The target is an ESX-1 secretion-associated protein from Streptomyces.

Target sequence: MAQEHFTVHPEKLRALSRDFAHGSERLDAQVKRFADKAENVDDAFGVLSESTEALAKYVEMTQATVASLQQLRQQLGGYARGLDHSAASYEYTDAQHAAEFKGA

Starting minibinder sequence: SNLTPEETEEKFEEAAEEAAEEIREAGSINEAVDIFIENMDKHMEEPSPVSLAAALAATKTMLSLL

Backbone model:
């Protein structure tokens, strides 16, 4: 009797994990650039502050954007770590049946 | 003689929706990150309320897809 079962490919999970990790690292660089740029724009806007309401809204949106960027970076990094843990978990679960696969 | 307040708000909404649509149409996380970085680079080159609205919308859209 043959049993058909789902086969997991840990190497594909790790490949996807690297995509998310790479995205997270790229966003980390952009968060730093954006936050640095926002600090300078706040100073320049203050000198030109003929409309304090417009400046306040711009600062508020800038702060919201930084917070959202940090959240996005953290979520991408979290997905990458979760995929790595899933790959390792599947490899461990198969340890009893995968003893002959130790030649990596 | 330029844009009315109503026309300015429409430009914010258009920029935000265009950025969100580009992210939604991405076929991979790498493509979505590329599109997002392009929107951020436009804002950092010429900071404006319009480009900031697009950058924020792109960020929120990426969060919603995860």
């Amino acid at each position: 009797m043959a049993q058909e079962h789902f086969t997991v490919h840990p190497e594909k999970l790790r490949a996807l994990s690297r995509d998310f990790a790479h995205g997270s690292e790229r966003l980390d660089a952009q968060v730093k650039r954006f936050a640095d740029k926002a600090e300078n724009v706040d100073d320049a806007f203050g000198v030109l502050s003929e409309s304090t309401e417009a400046l306040a809204k711009y600062v508020e949106m800038t702060q919201a954007t930084v917070a959202s960027l940090q959240q996005l970076r953290q979520q991408l990094g979290g997905y990458a770590r979760g995929l790595d843990h899933s790959a390792a978990s599947y490899e461990y679960t198969d340890a009893q049946h995968a003893a002959e696969f130790k030649g990596a | 003689s330029n844009l009315t307040p109503e026309e300015t708000e429409e430009k914010f909404e258009e920029a935000a929706e265009e950025a969100a649509e580009e992210i939604r149409e991405a076929g991979s996380i790498n493509e979505a990150v590329d599109i997002f970085i392009e929107n951020m680079d436009k804002h950092m080159e010429e900071p404006s309320p319009v480009s900031l609205a697009a950058a924020l919308a792109a960020t929120k859209t990426m969060l919603s897809l995860l």

All structures here are predictions, and every verdict on binding is computed from them rather than measured.

## Candidate 1: N30D

The edit N30D, in helix 2 of the binder, lowers predicted affinity relative to the starting design. Aspartate keeps the shape of asparagine but exchanges a neutral amide for a negative charge. Neither design can be placed reliably on the target, so no particular contact explains the loss.

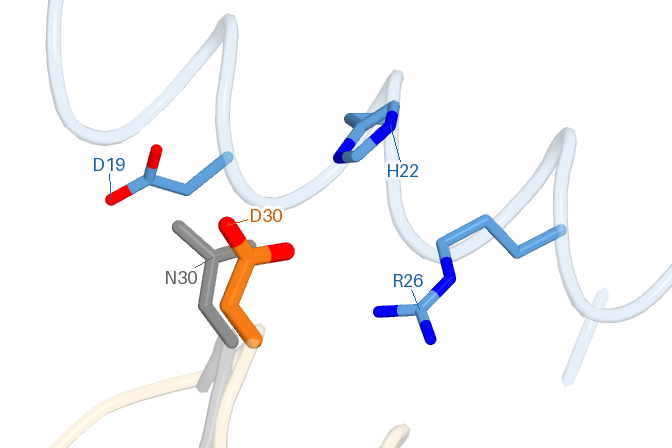
Binder edit N30D near target D19, H22 and R26, with the old side chain in gray, the new one in orange and target residues in blue. These views use one predicted model apiece and draw its polar contacts as dashes; the text follows the consensus of the predictions, so the two can differ.

## Candidate 2: L66R

L66R, at the binder's C-terminal tail, is predicted to be deleterious. A hydrophobic side chain becomes long and positively charged. The result may reflect a need for nonpolar character here, although the binding geometry is uncertain with either residue.

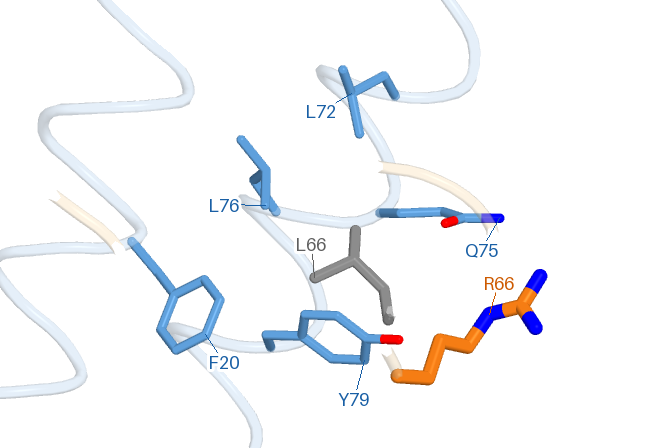
Binder edit L66R with target F20, L72, Q75, L76 and Y79.

## Candidate 3: I29N

With I29N in helix 2, the candidate is a poorer predicted binder than the starting design. Asparagine is more polar than isoleucine and less suited to a helix. Either property could matter, and neither model is dependable enough to distinguish them.

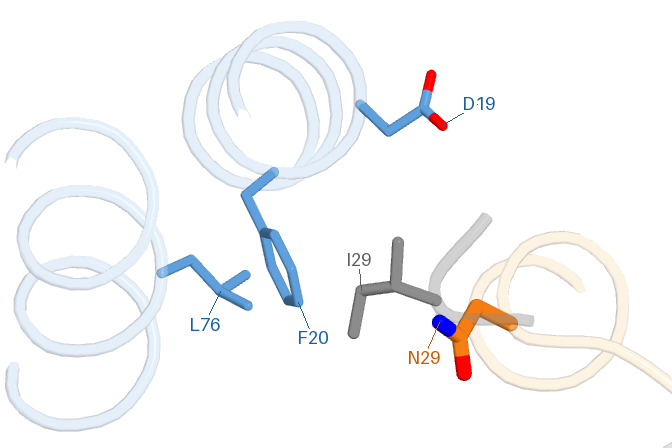
Binder edit I29N beside target D19, F20 and L76.

## Candidate 4: L56A and M62V

Together, L56A and M62V are expected to reduce affinity. Both shorten hydrophobic side chains on binder helix 3, plausibly leaving less surface to bury. The contacts are unresolved before and after, and this comparison cannot divide the loss between the two edits.

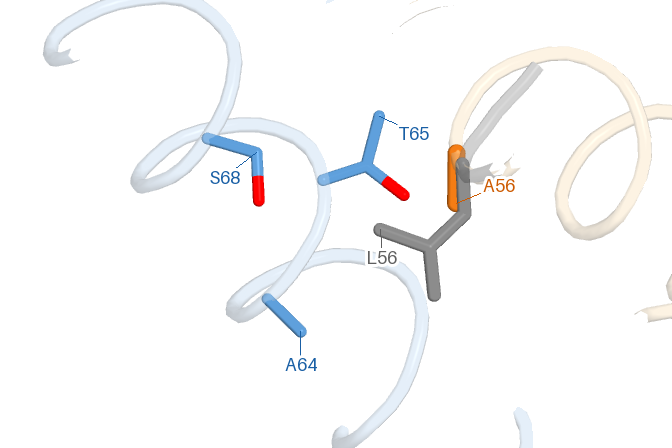
Binder edit L56A with target A64, T65 and S68.

## Candidate 5: L63A and L66D

Predicted affinity falls when L63A, in helix 3, is combined with L66D in the tail. The binder's C-terminal end loses two leucines and acquires another negative charge. Lost hydrophobic surface is a reasonable explanation, but there is no trustworthy interface against which to check it.

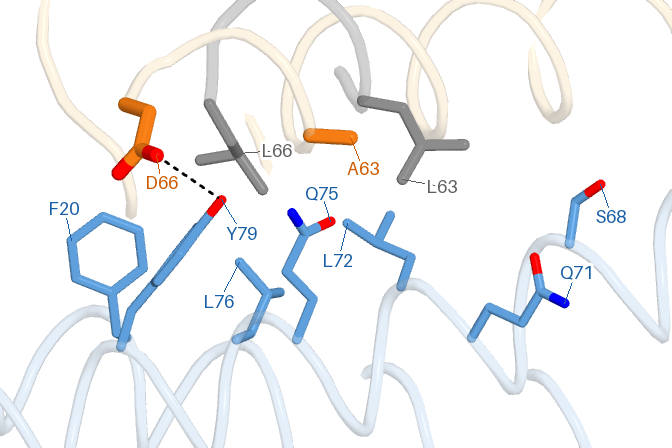
Binder edits L63A and L66D among target residues including F20, Q71, L72, L76 and Y79.

## Candidate 6: L52R and M62L

The helix 3 pair L52R and M62L is predicted to be neutral, and the starting design remains the best design so far. One edit introduces a charge, while the other preserves hydrophobic character. Since neither design settles into a clear position on the target, the tie is weak evidence that arginine suits position 52.

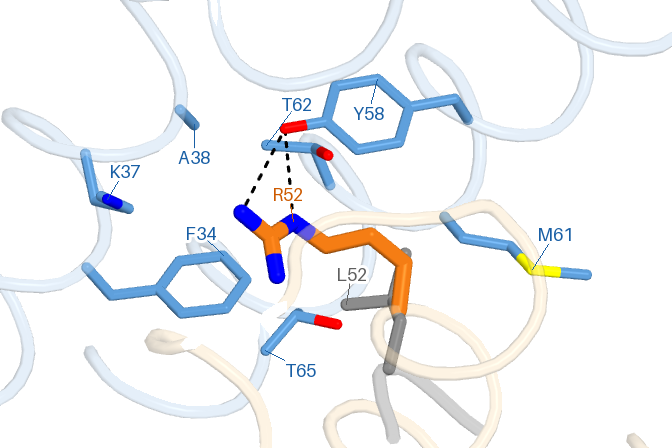
Binder edit L52R with target residues including F34, Y58, M61, T62 and T65.

## Candidate 7: I29E

I29E makes a poorer predicted binder. Unlike the asparagine tried at this helix 2 position, glutamate is comfortable in a helix, so the simplest explanation covering both is the loss of a hydrophobic side chain. This remains an inference, as the models supply no reliable contacts.

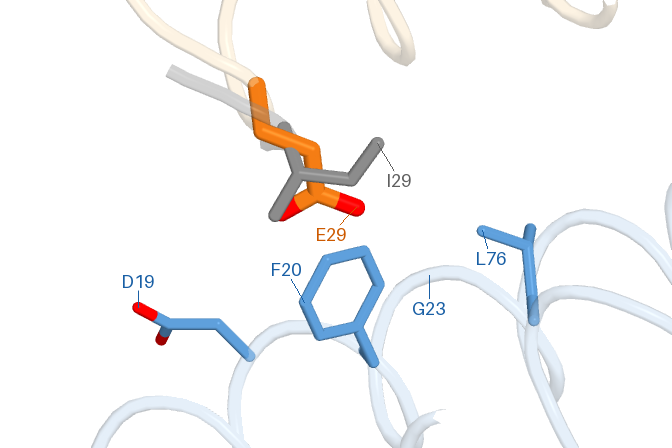
Binder edit I29E near target D19, F20, G23 and L76.

## Candidate 8: M62V

On its own, M62V is predicted to be deleterious. Valine has less reach than methionine, and its β-branching may be less favorable in helix 3, though the binder's placement is again too uncertain to tell. This edit could account for at least part of the loss in candidate 4, leaving the effect of L56A unknown.

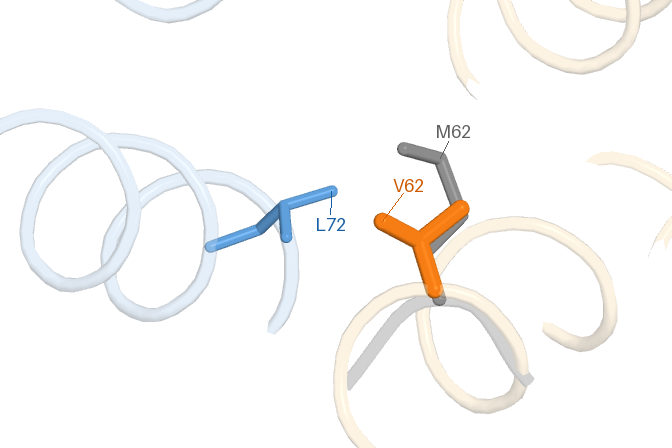
Binder edit M62V beside target L72.

## Candidate 9: A55V

With A55V in helix 3, predicted affinity rises sharply. Where the starting design has no well-defined binding mode, this candidate has one, with binder V55 resting against target F34 and T65. Valine's two extra methyl groups probably fill space between the aromatic ring and the threonine that alanine cannot reach. The same amino acid is unfavorable at position 62, which shows how much its value depends on its surroundings. A55V is carried forward.

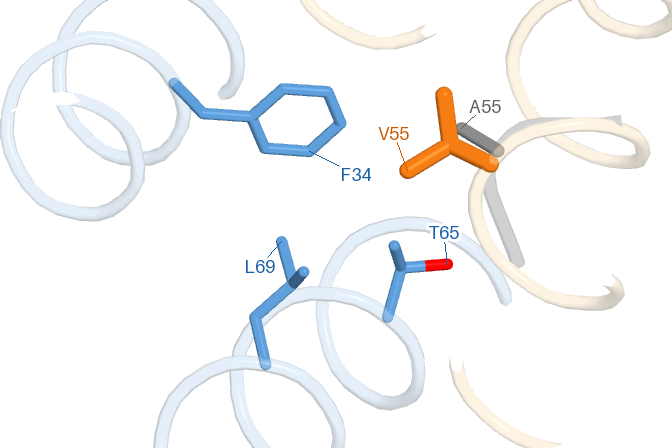
Binder edit A55V with target F34, T65 and L69.

## Candidate 10: F12M and P49F

Adding F12M in helix 1 and P49F in helix 3 is expected to enhance affinity. Binder F12 has no consistent partner on the target, whereas the flexible M12 reaches target M61. Binder P49 touches target Y58, and the larger F49 lies against both Y58 and K57.

An aromatic ring suits a tyrosine ring and the hydrocarbon stem of a lysine, so both edits plausibly extend the nonpolar interface. Neither is tested alone, and both join A55V in the best design so far.

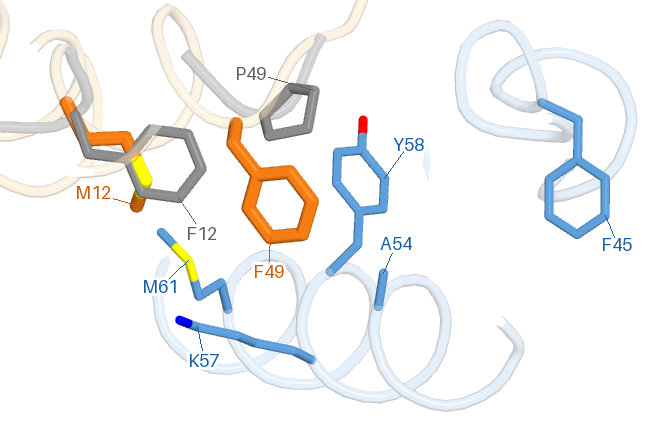
Binder edits F12M and P49F with target F45, A54, K57, Y58 and M61.

## Candidate 11: F36L

F36L, in helix 2, yields a better predicted binder. F36 contacts target L27 and L72, while L36 keeps L27 and meets L69 in place of L72. Elsewhere on the helix, binder N30 gains a hydrogen bond to target D19, and binder M40 gains contact with target L27.

These changes suggest that the smaller side chain fits better among the target's leucines and lets helix 2 seat more closely. F36L is retained with the three earlier edits.

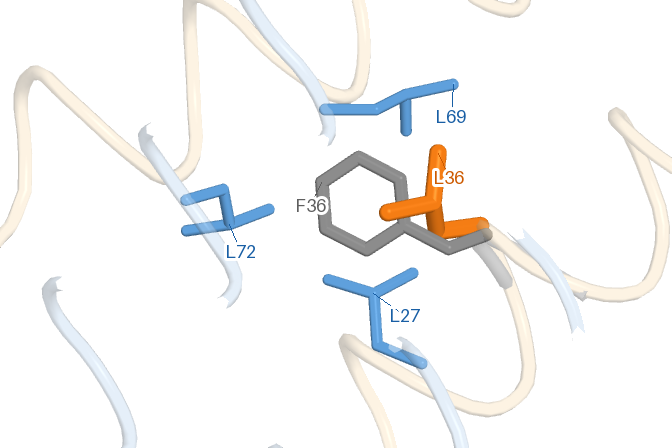
Binder edit F36L among target L27, L69 and L72.

## Candidate 12: L63I

Predicted affinity is essentially unchanged by L63I, in helix 3. Leucine contacts target Q71, L72 and Q75, and isoleucine keeps the first two while trading Q75 for S68. A backbone hydrogen bond also appears from binder L66 to target Y79. The two isomers seem to offer comparable packing, and the edit is not adopted.

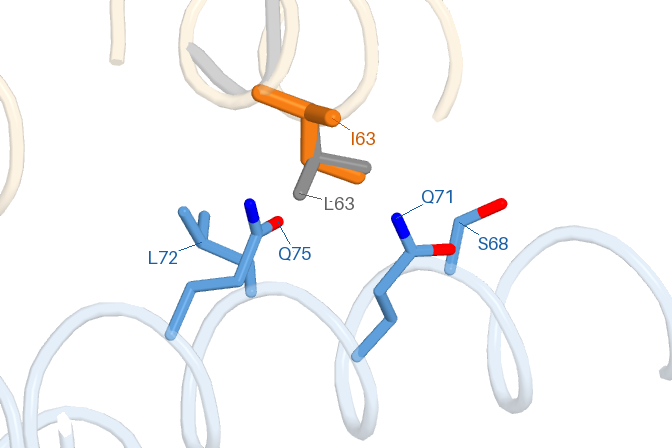
Binder edit L63I with target S68, Q71, L72 and Q75.

## Candidate 13: F49M

F49M, at the start of helix 3, is predicted to be neutral. In the best design so far, F49 reaches target V47 and L48 as well as K57 and Y58. Methionine keeps only the latter pair, which suggests that neither an aromatic ring nor its additional contacts are essential. F49 stays.

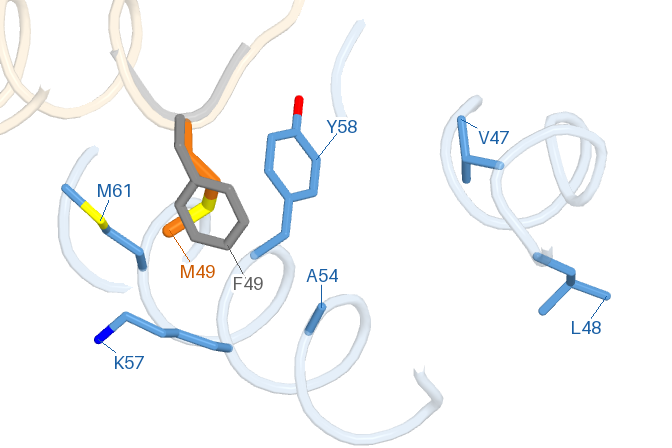
Binder edit F49M near target residues including V47, L48, K57 and Y58.

## Candidate 14: N30E and M40T

Combining N30E and M40T in helix 2 leaves predicted affinity about level. The hydrogen bond from binder N30 to target D19 disappears, and E30 only grazes target R26. Binder M40 nestles among target L27, Q30, V31, F34 and L69, whereas the shorter T40 retains Q30 and F34 and forms a hydrogen bond to Q30.

The effects spread. Binder I29 loses target D19, and binder L36 loses target L27 and L69. In return, the backbone of binder I37 hydrogen-bonds to target Q30, and binder M62 reaches target L76. Gains and losses may roughly cancel, and neither edit is kept.

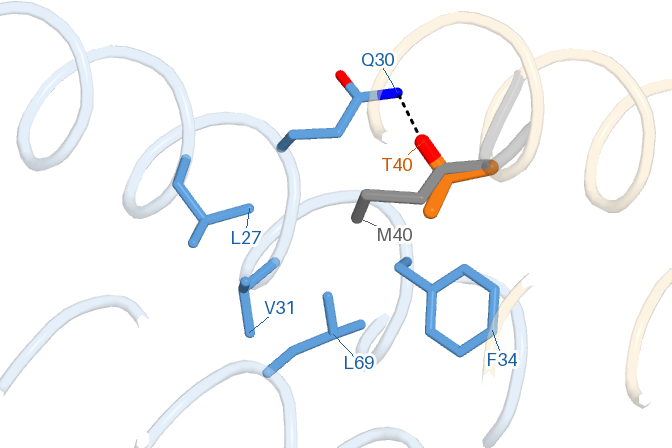
Binder edit M40T with target L27, Q30, V31, F34 and L69.

## Candidate 15: L36R and L52I

L36R in helix 2, paired with L52I in helix 3, is expected to reduce affinity. R36 touches target L72 but gives up leucine's contacts with L27 and L69. I52 preserves the contacts with target Y58, M61, T62 and T65 and adds F34. Meanwhile, binder M40 loses target L27, binder L56 loses target M61, and binder L63 gains target S68.

Placing a charge among leucines is the likelier cause, because arginine must shed water without finding a polar partner. The edits are not separated, however, and both are set aside.

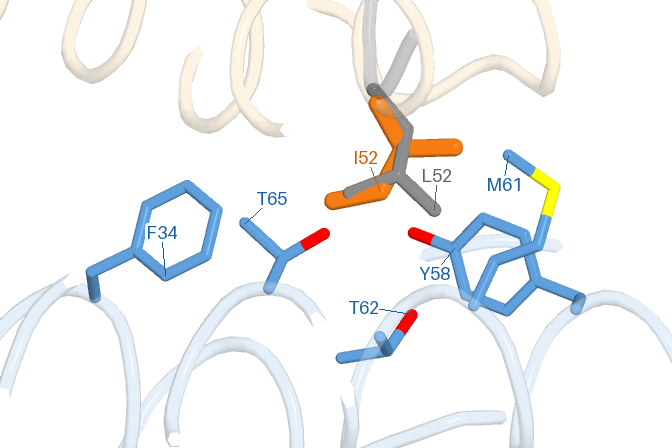
Binder edit L52I with target F34, Y58, M61, T62 and T65.

## Candidate 16: D41R

The charge reversal D41R, in helix 2, has no clear effect on predicted affinity. D41 hydrogen-bonds to target Q30, while R41 finds no lasting partner, and binder V33 also loses contact with target R26. The hydrogen bond apparently contributes little, perhaps because water can satisfy the same groups. The edit is not carried forward.

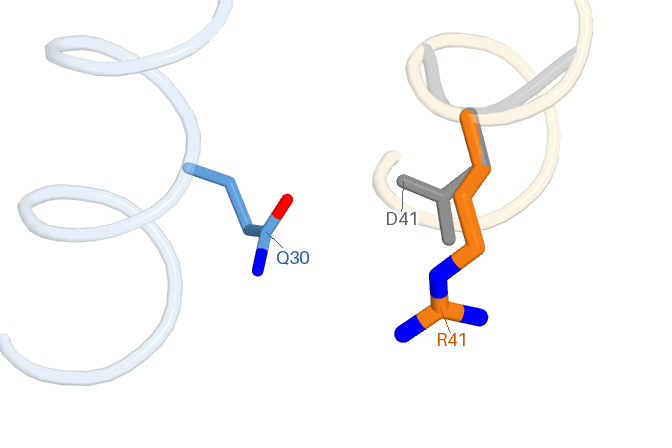
Binder edit D41R beside target Q30.

## What the predictions favor

The best design overall is candidate 11, which carries F12M, F36L, P49F and A55V. It is a far better predicted binder than the starting design, and its interface is modelled with confidence.

Final sequence: SNLTPEETEEKMEEAAEEAAEEIREAGSINEAVDILIENMDKHMEEPSFVSLAAVLAATKTMLSLL

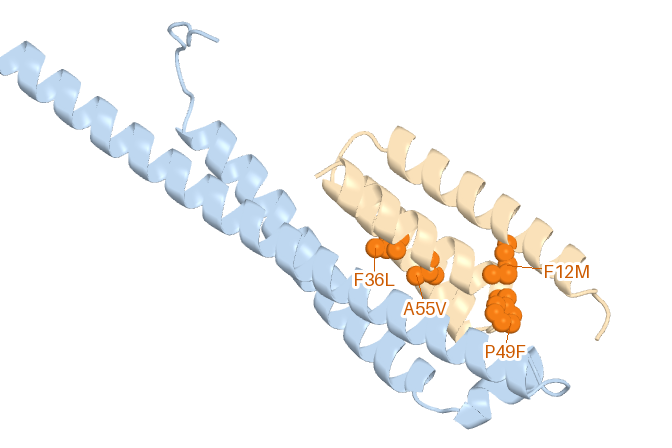
The whole final complex, with the target in pale blue, the binder in pale orange and side chains that differ from the start as orange spheres.

The predictions favor a largely hydrophobic face on binder helices 2 and 3, with each side chain sized to its site. The clearest preferences are valine over alanine at position 55, against target F34 and T65, and leucine over phenylalanine at position 36, against target L27 and L69. Binder M12 and F49 are favored as a pair around target K57, Y58 and M61, with methionine serving about as well at 49. Binder L52 and L56 continue this face along target M61 and T65.

At the other end of the interface, binder I29 and L66 both contact target F20 and L76, which may explain why polar or charged replacements fare poorly in the starting design. Both positions are best kept hydrophobic. Beside target L72, the predictions prefer methionine to valine at binder position 62 and accept leucine or isoleucine at 63.

Polar contacts border this face. Those of binder N30 and D41 appear replaceable, while the salt bridge from binder D34 to target R26 and the hydrogen bonds from binder H43 and K60 to target Y58 and S68, respectively, remain untested. The changes to avoid are polar or charged residues at binder positions 29 and 66, side chains too short at 55 or 62, and excess bulk or, probably, a charge at 36.